# A nanobody against a ribonuclease P protein, change by change

A glutamine on one of the target's helices sits where two nanobody loops meet, offering both an amide for hydrogen bonds and a short carbon chain to lean on. The target is the protein component of ribonuclease P from Flavobacteriales. Every structure and binding verdict here comes from computation rather than experiment.

Target sequence: MIKSLKSEKKIKKIFDNGLTIKQEALSLKFYNFKDNEKLFGVSVPKKNFKQAVKRNLLKRKIREQVISSNLYGSVSFGVSFFIIYNSKEILGSKEIKAALEVIAQKLALKN

Starting nanobody: EVQLVESGGGVVQPGGSLRLSCVASRIITDLSYFAWYRQTPGNQRDWLATILIFNKVIYADSVKGRFTVSRDNAKNTVYLQMNSLRPEDTALYYCRDLEYGYWGQGTLVTVSS

A model of the two together, with the target as the first chain:
Amino acid sequence: MIKSLKSEKKIKKIFDNGLTIKQEALSLKFYNFKDNEKLFGVSVPKKNFKQAVKRNLLKRKIREQVISSNLYGSVSFGVSFFIIYNSKEILGSKEIKAALEVIAQKLALKN
Amino acid sequence: EVQLVESGGGVVQPGGSLRLSCVASRIITDLSYFAWYRQTPGNQRDWLATILIFNKVIYADSVKGRFTVSRDNAKNTVYLQMNSLRPEDTALYYCRDLEYGYWGQGTLVTVSS
């Protein structure tokens, strides 16, 4: 089972010192903790979506596409990450998947 | 700077076919990322397809099975083959270079009802 990233310490480290790959409405922020974990979270900023129900639905959609795309598999164990949604529009699942696939490929090519 | 020039648009009858071209001013390879979009007046651009490295393509459900994306790296060109065209496919069609974020100027496709 893939676990959510909930550690406040890890979250702060990712946002303070992590690396970023951007593609369209999505950003991947990640940090290599060099442990045996691979955890991720999804952020949908309140400034773009005031209603919590809409933010939670979008987070669920994005989490599903992280798992169904090559992104999760492209991140090494020891690395934990966030996907940040930077659009005021609700993109379709296939468009989100396509953006995540580009991010996964950019991540692989930068190694 | 990267420039993209779309061409191949025109007027076709329903059920017809068109092939759009997007010529890039940079060298493209199997490691390059491009996408096709379209736009009708008063609406945001709709994503149609993304070509990933090694020619893998992800399509929007509205065009899957009718549209095909390919590339010819020797000509620095990405193609959109459109078959079984419908009046609702009438739009300005754009390509986008996903490495650098540049857009083309678009080429108009009109499918007469």

Residues are numbered sequentially along each chain, not by an antibody scheme. The nanobody's CDR1, CDR2 and framework lie along the target's helical stretch from Lys94 to Leu109, which includes that glutamine, Gln105, while CDR3 reaches the target's Glu24. Each candidate is made from the best design so far, called the baseline, and compared with it.

## Tyrosine 33 to aspartate

Q: Would changing tyrosine 33 to aspartate make a stronger or a weaker binder?

A: Much weaker, the prediction says. In CDR1, Tyr33 rests against the target's Val102, Gln105 and Lys106. With aspartate, no reliable binding pose emerges. A short, charged group is probably a poor substitute for a ring covering valine and the carbon chains of its neighbors. Tyr33 stays.

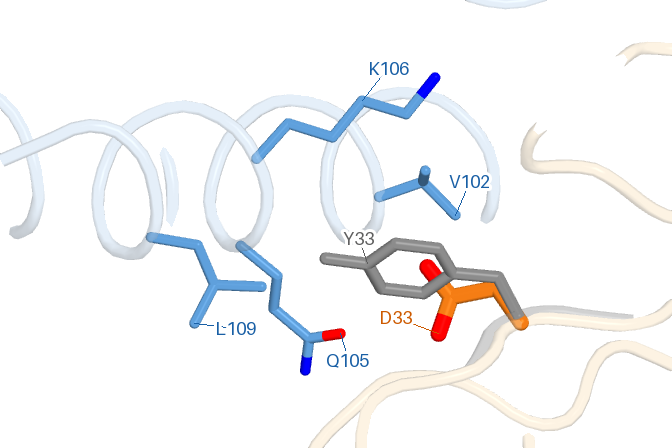
Tyrosine 33 (gray) to aspartate (orange), overlaid on the baseline pose, with the target's Val102, Gln105, Lys106 and Leu109 in blue. These views use one predicted model apiece and draw its polar contacts as dashes; the discussion ignores those that don't recur across predictions.

## Arginine 96 to methionine

Q: Which binds more tightly, the baseline or a candidate changing arginine 96 to methionine?

A: The baseline, by a wide predicted margin. Arg96 in CDR3 forms a salt bridge with the target's Glu24. Methionine is long and flexible but uncharged, so it cannot make that pairing, and the candidate has no dependable pose. Arg96 remains.

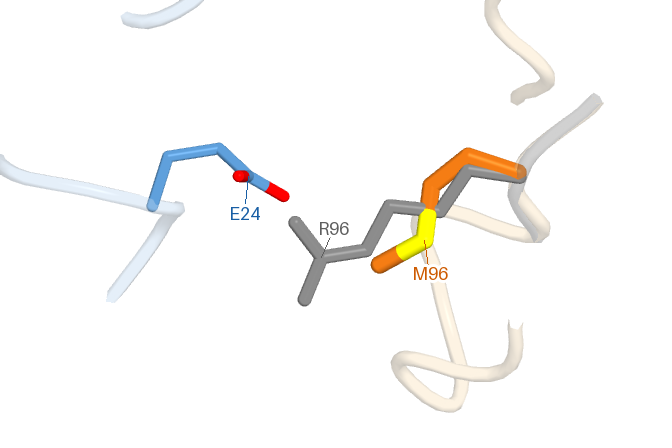
Arginine 96 to methionine, overlaid on the baseline pose, with the target's Glu24.

## Arginine 96 to lysine

Q: Is binding lower or higher after changing arginine 96 to lysine?

A: Neither; it is predicted to be essentially the same. Lysine keeps the salt bridge to the target's Glu24, suggesting that positive charge matters more here than arginine's particular shape. With nothing gained, the baseline keeps arginine.

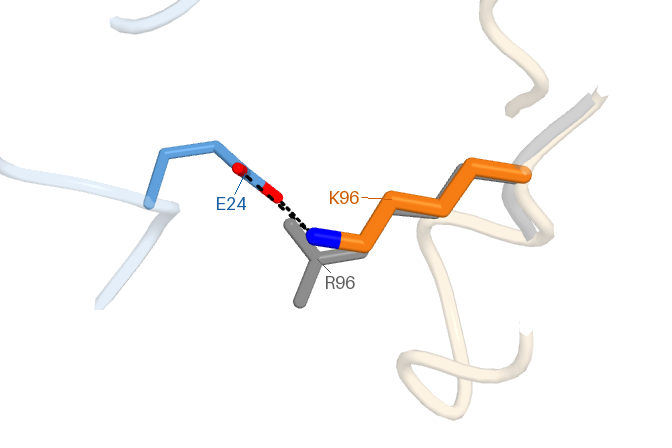
Arginine 96 to lysine, beside the target's Glu24.

## Leucine 52 to alanine

Q: Does changing leucine 52 to alanine strengthen binding?

A: No, predicted binding gets far weaker. Leu52 in CDR2 nestles against the target's Glu101 and Val102. Alanine's lone methyl group probably cannot fill that space, and the candidate finds no convincing pose. Leucine is retained.

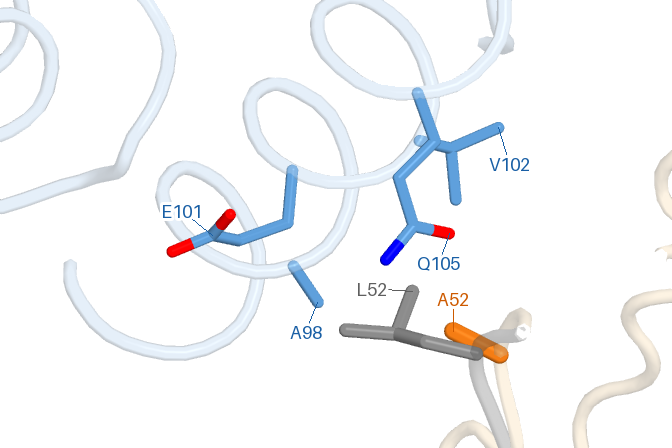
Leucine 52 to alanine, overlaid on the baseline pose, with the target's Ala98, Glu101, Val102 and Gln105.

## Isoleucine 53 to valine

Q: How would changing isoleucine 53 to valine affect engagement with the target?

A: It leaves modelled engagement about the same. Ile53 in CDR2 leans on the target's Gln105 and hydrogen-bonds to it through the backbone. Valine keeps the packing but not the bond. Elsewhere, the binder's Tyr33 stops packing against Gln105, and its Ile58 against the target's Glu101. These losses seem tolerable, but the baseline stands.

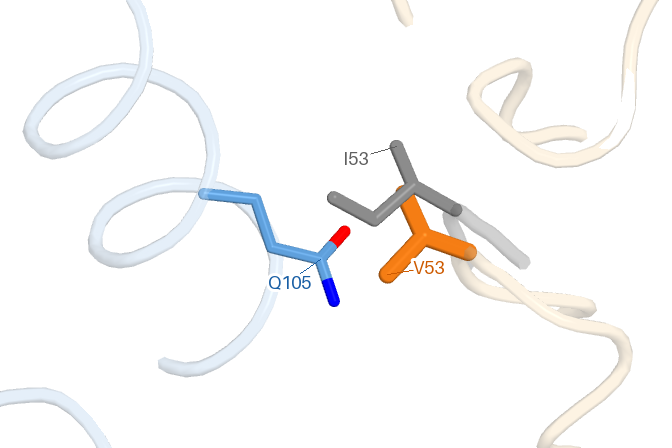
Isoleucine 53 to valine, next to the target's Gln105.

## Aspartate 30 to serine

Q: Would changing aspartate 30 to serine make a stronger or a weaker binder?

A: Neither; the two are predicted to be equivalent. Position 30 lies in CDR1, and neither side chain touches the target consistently. Removing this negative charge appears to do little by itself, and the change is not kept.

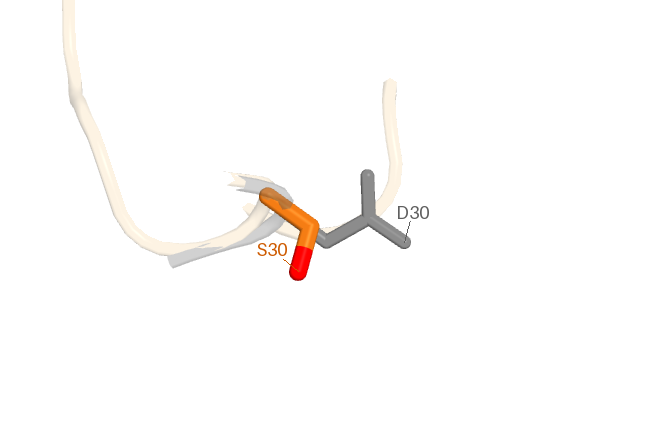
Aspartate 30 to serine, with no target residue close enough to draw.

## Phenylalanine 54 to asparagine

Q: Which binds more tightly, the baseline or a candidate changing phenylalanine 54 to asparagine?

A: The candidate, according to the prediction. Neither residue at this CDR2 position makes steady contact with the target, so contacts do not explain the gain. A small polar side chain may simply suit the loop better than a greasy ring. Asn54 joins the baseline.

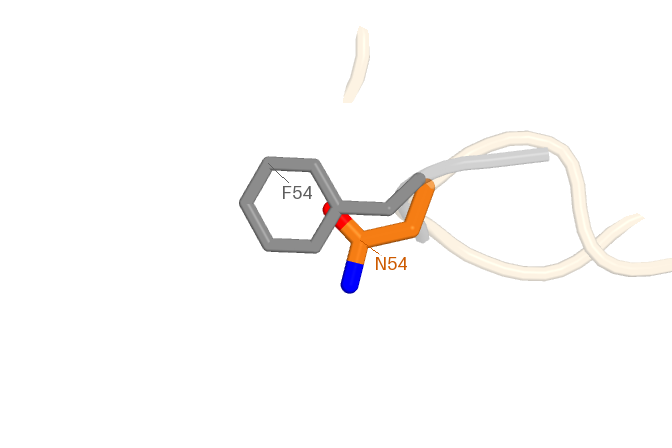
Phenylalanine 54 to asparagine, with no target residue in drawing range.

## Aspartate 30 to arginine

Q: Is binding lower or higher after changing aspartate 30 to arginine?

A: Higher, as computed. Like aspartate, arginine has no lasting contact with the target, but the binder's contacts around the target's Gln105 rearrange. Leu52 now packs against it and Asn54 gains a hydrogen bond to it, while Tyr33 loses the one it makes in the baseline. The benefit may therefore be indirect, through how the loops settle. Arg30 is carried forward.

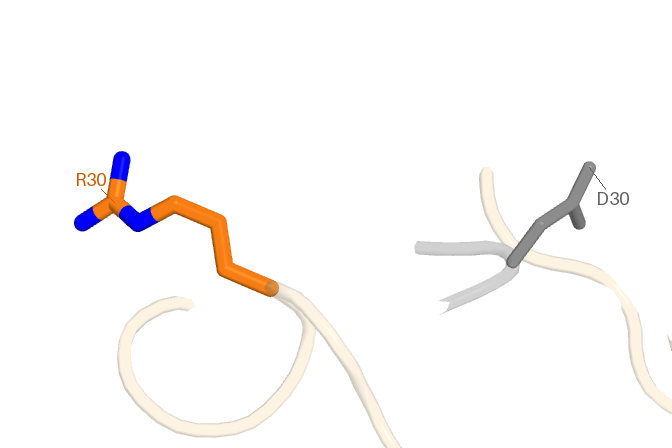
Aspartate 30 to arginine, with the previous binder overlaid on the new pose and no target residue near enough to show.

## Asparagine 54 to leucine

Q: Does changing asparagine 54 to leucine strengthen binding?

A: No, it is expected to weaken binding greatly. Leucine cannot replace asparagine's hydrogen bond to the target's Gln105 and makes no steady contact of its own. The binder's Leu52 also loses its packing on Gln105, although Tyr33 regains its hydrogen bond there. Since asparagine also outperforms phenylalanine, this position seems to prefer a polar residue to a hydrophobic one. Asn54 stays.

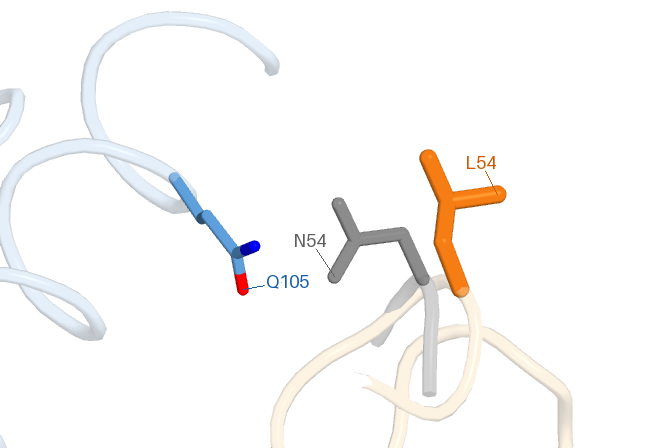
Asparagine 54 to leucine, near the target's Gln105.

## Leucine 52 to glycine

Q: How would changing leucine 52 to glycine affect engagement with the target?

A: It sharply weakens predicted engagement. Leu52 now covers the target's Glu101, Val102 and Gln105. With glycine, the nanobody adopts a different pose in which position 52 only grazes the target's Leu109. As with alanine, the likely cause is missing hydrophobic bulk, and the baseline is unchanged.

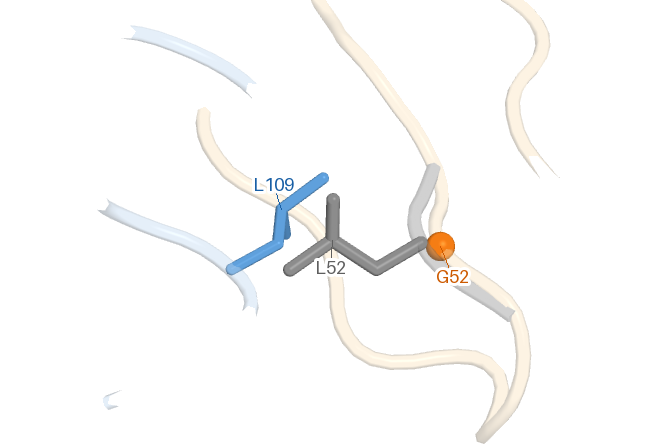
Leucine 52 to glycine, with the baseline binder overlaid on the new pose and the target's Leu109 shown.

## Isoleucine 53 to leucine

Q: Would changing isoleucine 53 to leucine make a stronger or a weaker binder?

A: Neither; they look equivalent in the model. Both residues hydrogen-bond through the backbone to the target's Gln105. Taken with valine, this suggests that the exact branching of the side chain matters little. Isoleucine remains.

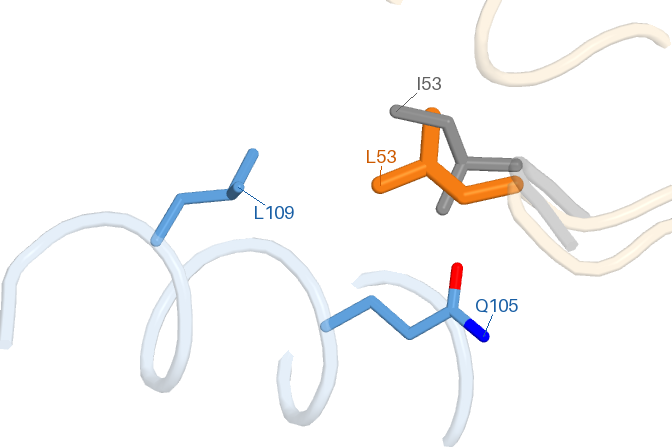
Isoleucine 53 to leucine, with the target's Gln105 and Leu109.

## Leucine 98 to proline

Q: Which binds more tightly, the baseline or a candidate changing leucine 98 to proline?

A: The baseline is predicted to bind far more tightly. In CDR3, Leu98 makes backbone hydrogen bonds to the target's Gln23 and Lys106 and lies against its Glu24. Proline keeps only the Glu24 contact. Its ring removes the backbone NH and restricts the loop's shape, which plausibly costs those bonds. The change is dropped.

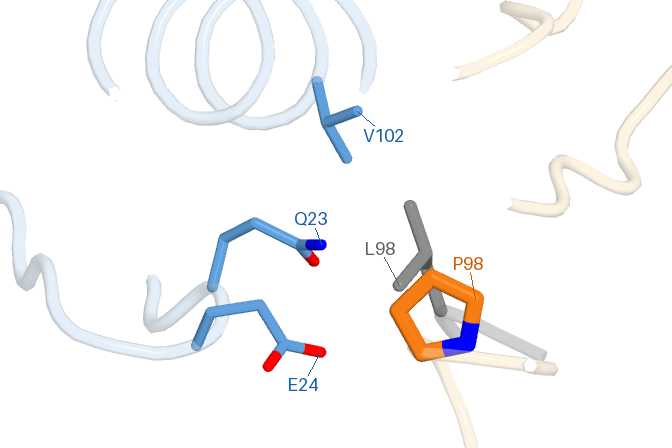
Leucine 98 to proline, with the target's Gln23, Glu24 and Val102.

## Tyrosine 33 to threonine

Q: Is binding lower or higher after changing tyrosine 33 to threonine?

A: Much lower, by prediction. Where tyrosine packs against the target's Val102, Gln105 and Lys106, threonine merely brushes Val102 and Gln105. It has a hydroxyl and no charge, yet fares badly as aspartate does, pointing to the missing ring as the shared problem. Threonine is set aside.

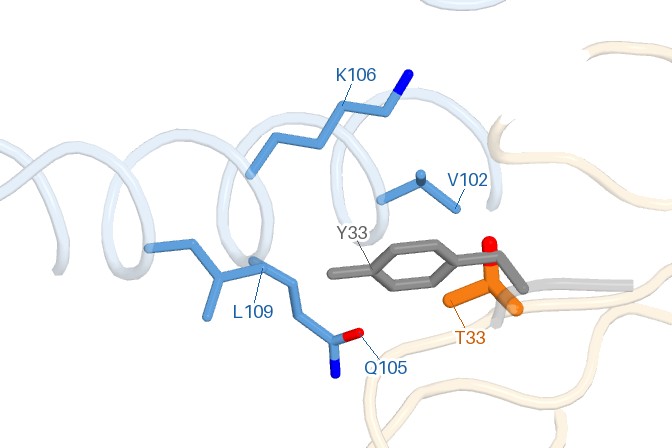
Tyrosine 33 to threonine, facing the target's Val102, Gln105, Lys106 and Leu109.

## Tyrosine 33 to tryptophan

Q: Does changing tyrosine 33 to tryptophan strengthen binding?

A: Yes, it strengthens predicted binding. Tryptophan keeps tyrosine's packing on the target's Val102, Gln105 and Lys106, extends it to Leu109, and adds a hydrogen bond to Gln105. The larger ring system, with its NH donor, seems well matched to a patch that mixes hydrophobic surface with an amide. Trp33 enters the baseline.

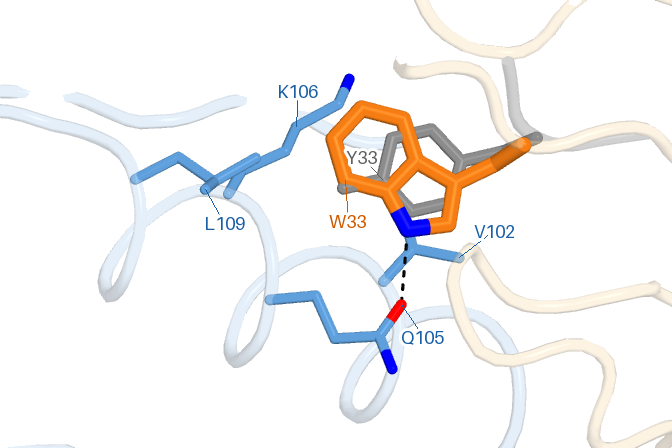
Tyrosine 33 to tryptophan, with the target's Val102, Gln105, Lys106 and Leu109.

## Arginine 96 to phenylalanine

Q: How would changing arginine 96 to phenylalanine affect engagement with the target?

A: Modelled engagement falls steeply. A neutral ring cannot form arginine's salt bridge with the target's Glu24, and no trustworthy pose results. Together with methionine and lysine, this suggests that bulk cannot stand in for positive charge. Arg96 stays.

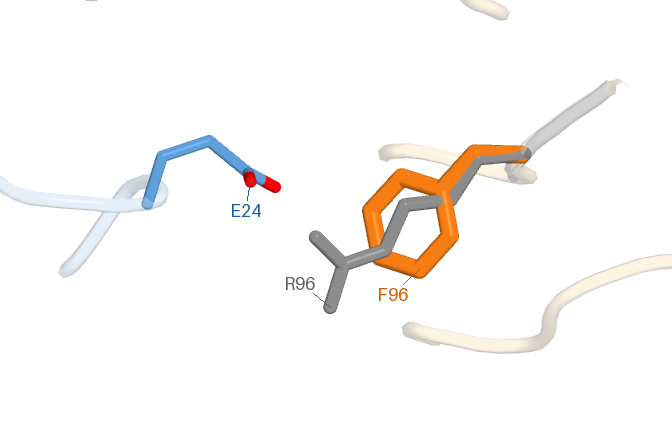
Arginine 96 to phenylalanine, overlaid on the baseline pose, with the target's Glu24.

## Threonine 50 to isoleucine

Q: Would changing threonine 50 to isoleucine make a stronger or a weaker binder?

A: Far weaker, the model suggests. Thr50 in CDR2 sits against the target's Ala98, whereas the isoleucine candidate has no well-defined pose. The larger side chain may crowd a close fit, or the lost hydroxyl may matter; this change alone cannot tell which. Threonine is kept.

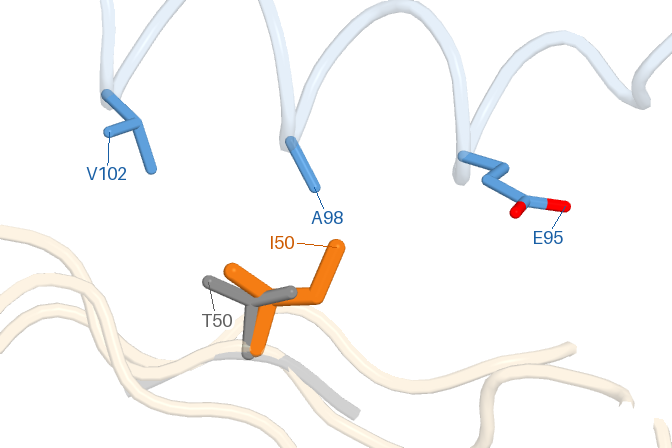
Threonine 50 to isoleucine, overlaid on the baseline pose, with the target's Glu95, Ala98 and Val102.

## The resulting design

The best design carries three changes: phenylalanine 54 to asparagine, aspartate 30 to arginine and tyrosine 33 to tryptophan. It is predicted to bind far better than the starting nanobody, with a confidently modelled interface.

Final nanobody: EVQLVESGGGVVQPGGSLRLSCVASRIITRLSWFAWYRQTPGNQRDWLATILINNKVIYADSVKGRFTVSRDNAKNTVYLQMNSLRPEDTALYYCRDLEYGYWGQGTLVTVSS

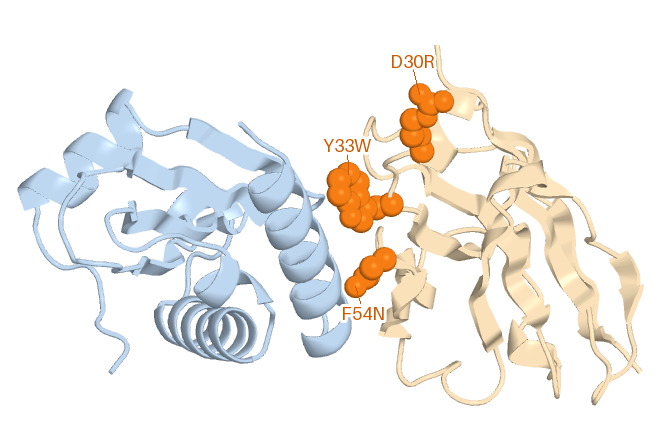
The whole final complex, with the target in pale blue, the binder in pale orange and the side chains that differ from the start as orange spheres.

## What this target wants from a binder

The predictions favor close coverage of the target's helix around Val102 and Gln105. That means a large aromatic at binder position 33, with tryptophan the best tried, and leucine's hydrophobic bulk at 52. Position 54 does best with asparagine, which can hydrogen-bond to Gln105, while 53 accepts isoleucine, valine or leucine. Arginine is favored at 30, apparently indirectly.

In CDR3, the predictions favor arginine or lysine at 96 to pair with the target's Glu24, and a backbone at 98 that is free to hydrogen-bond. Along the helix, the binder's Trp47, Thr50 and Ile58 surround the target's Ala98. The framework's Asp61 pairs with the target's Lys94, and its Gln44 hydrogen-bonds to the target's Glu89. Of these supporting residues, only Thr50 is tested.

The predictions argue against small side chains at 33 or 52, uncharged ones at 96, hydrophobic ones at 54, proline at 98 and isoleucine at 50.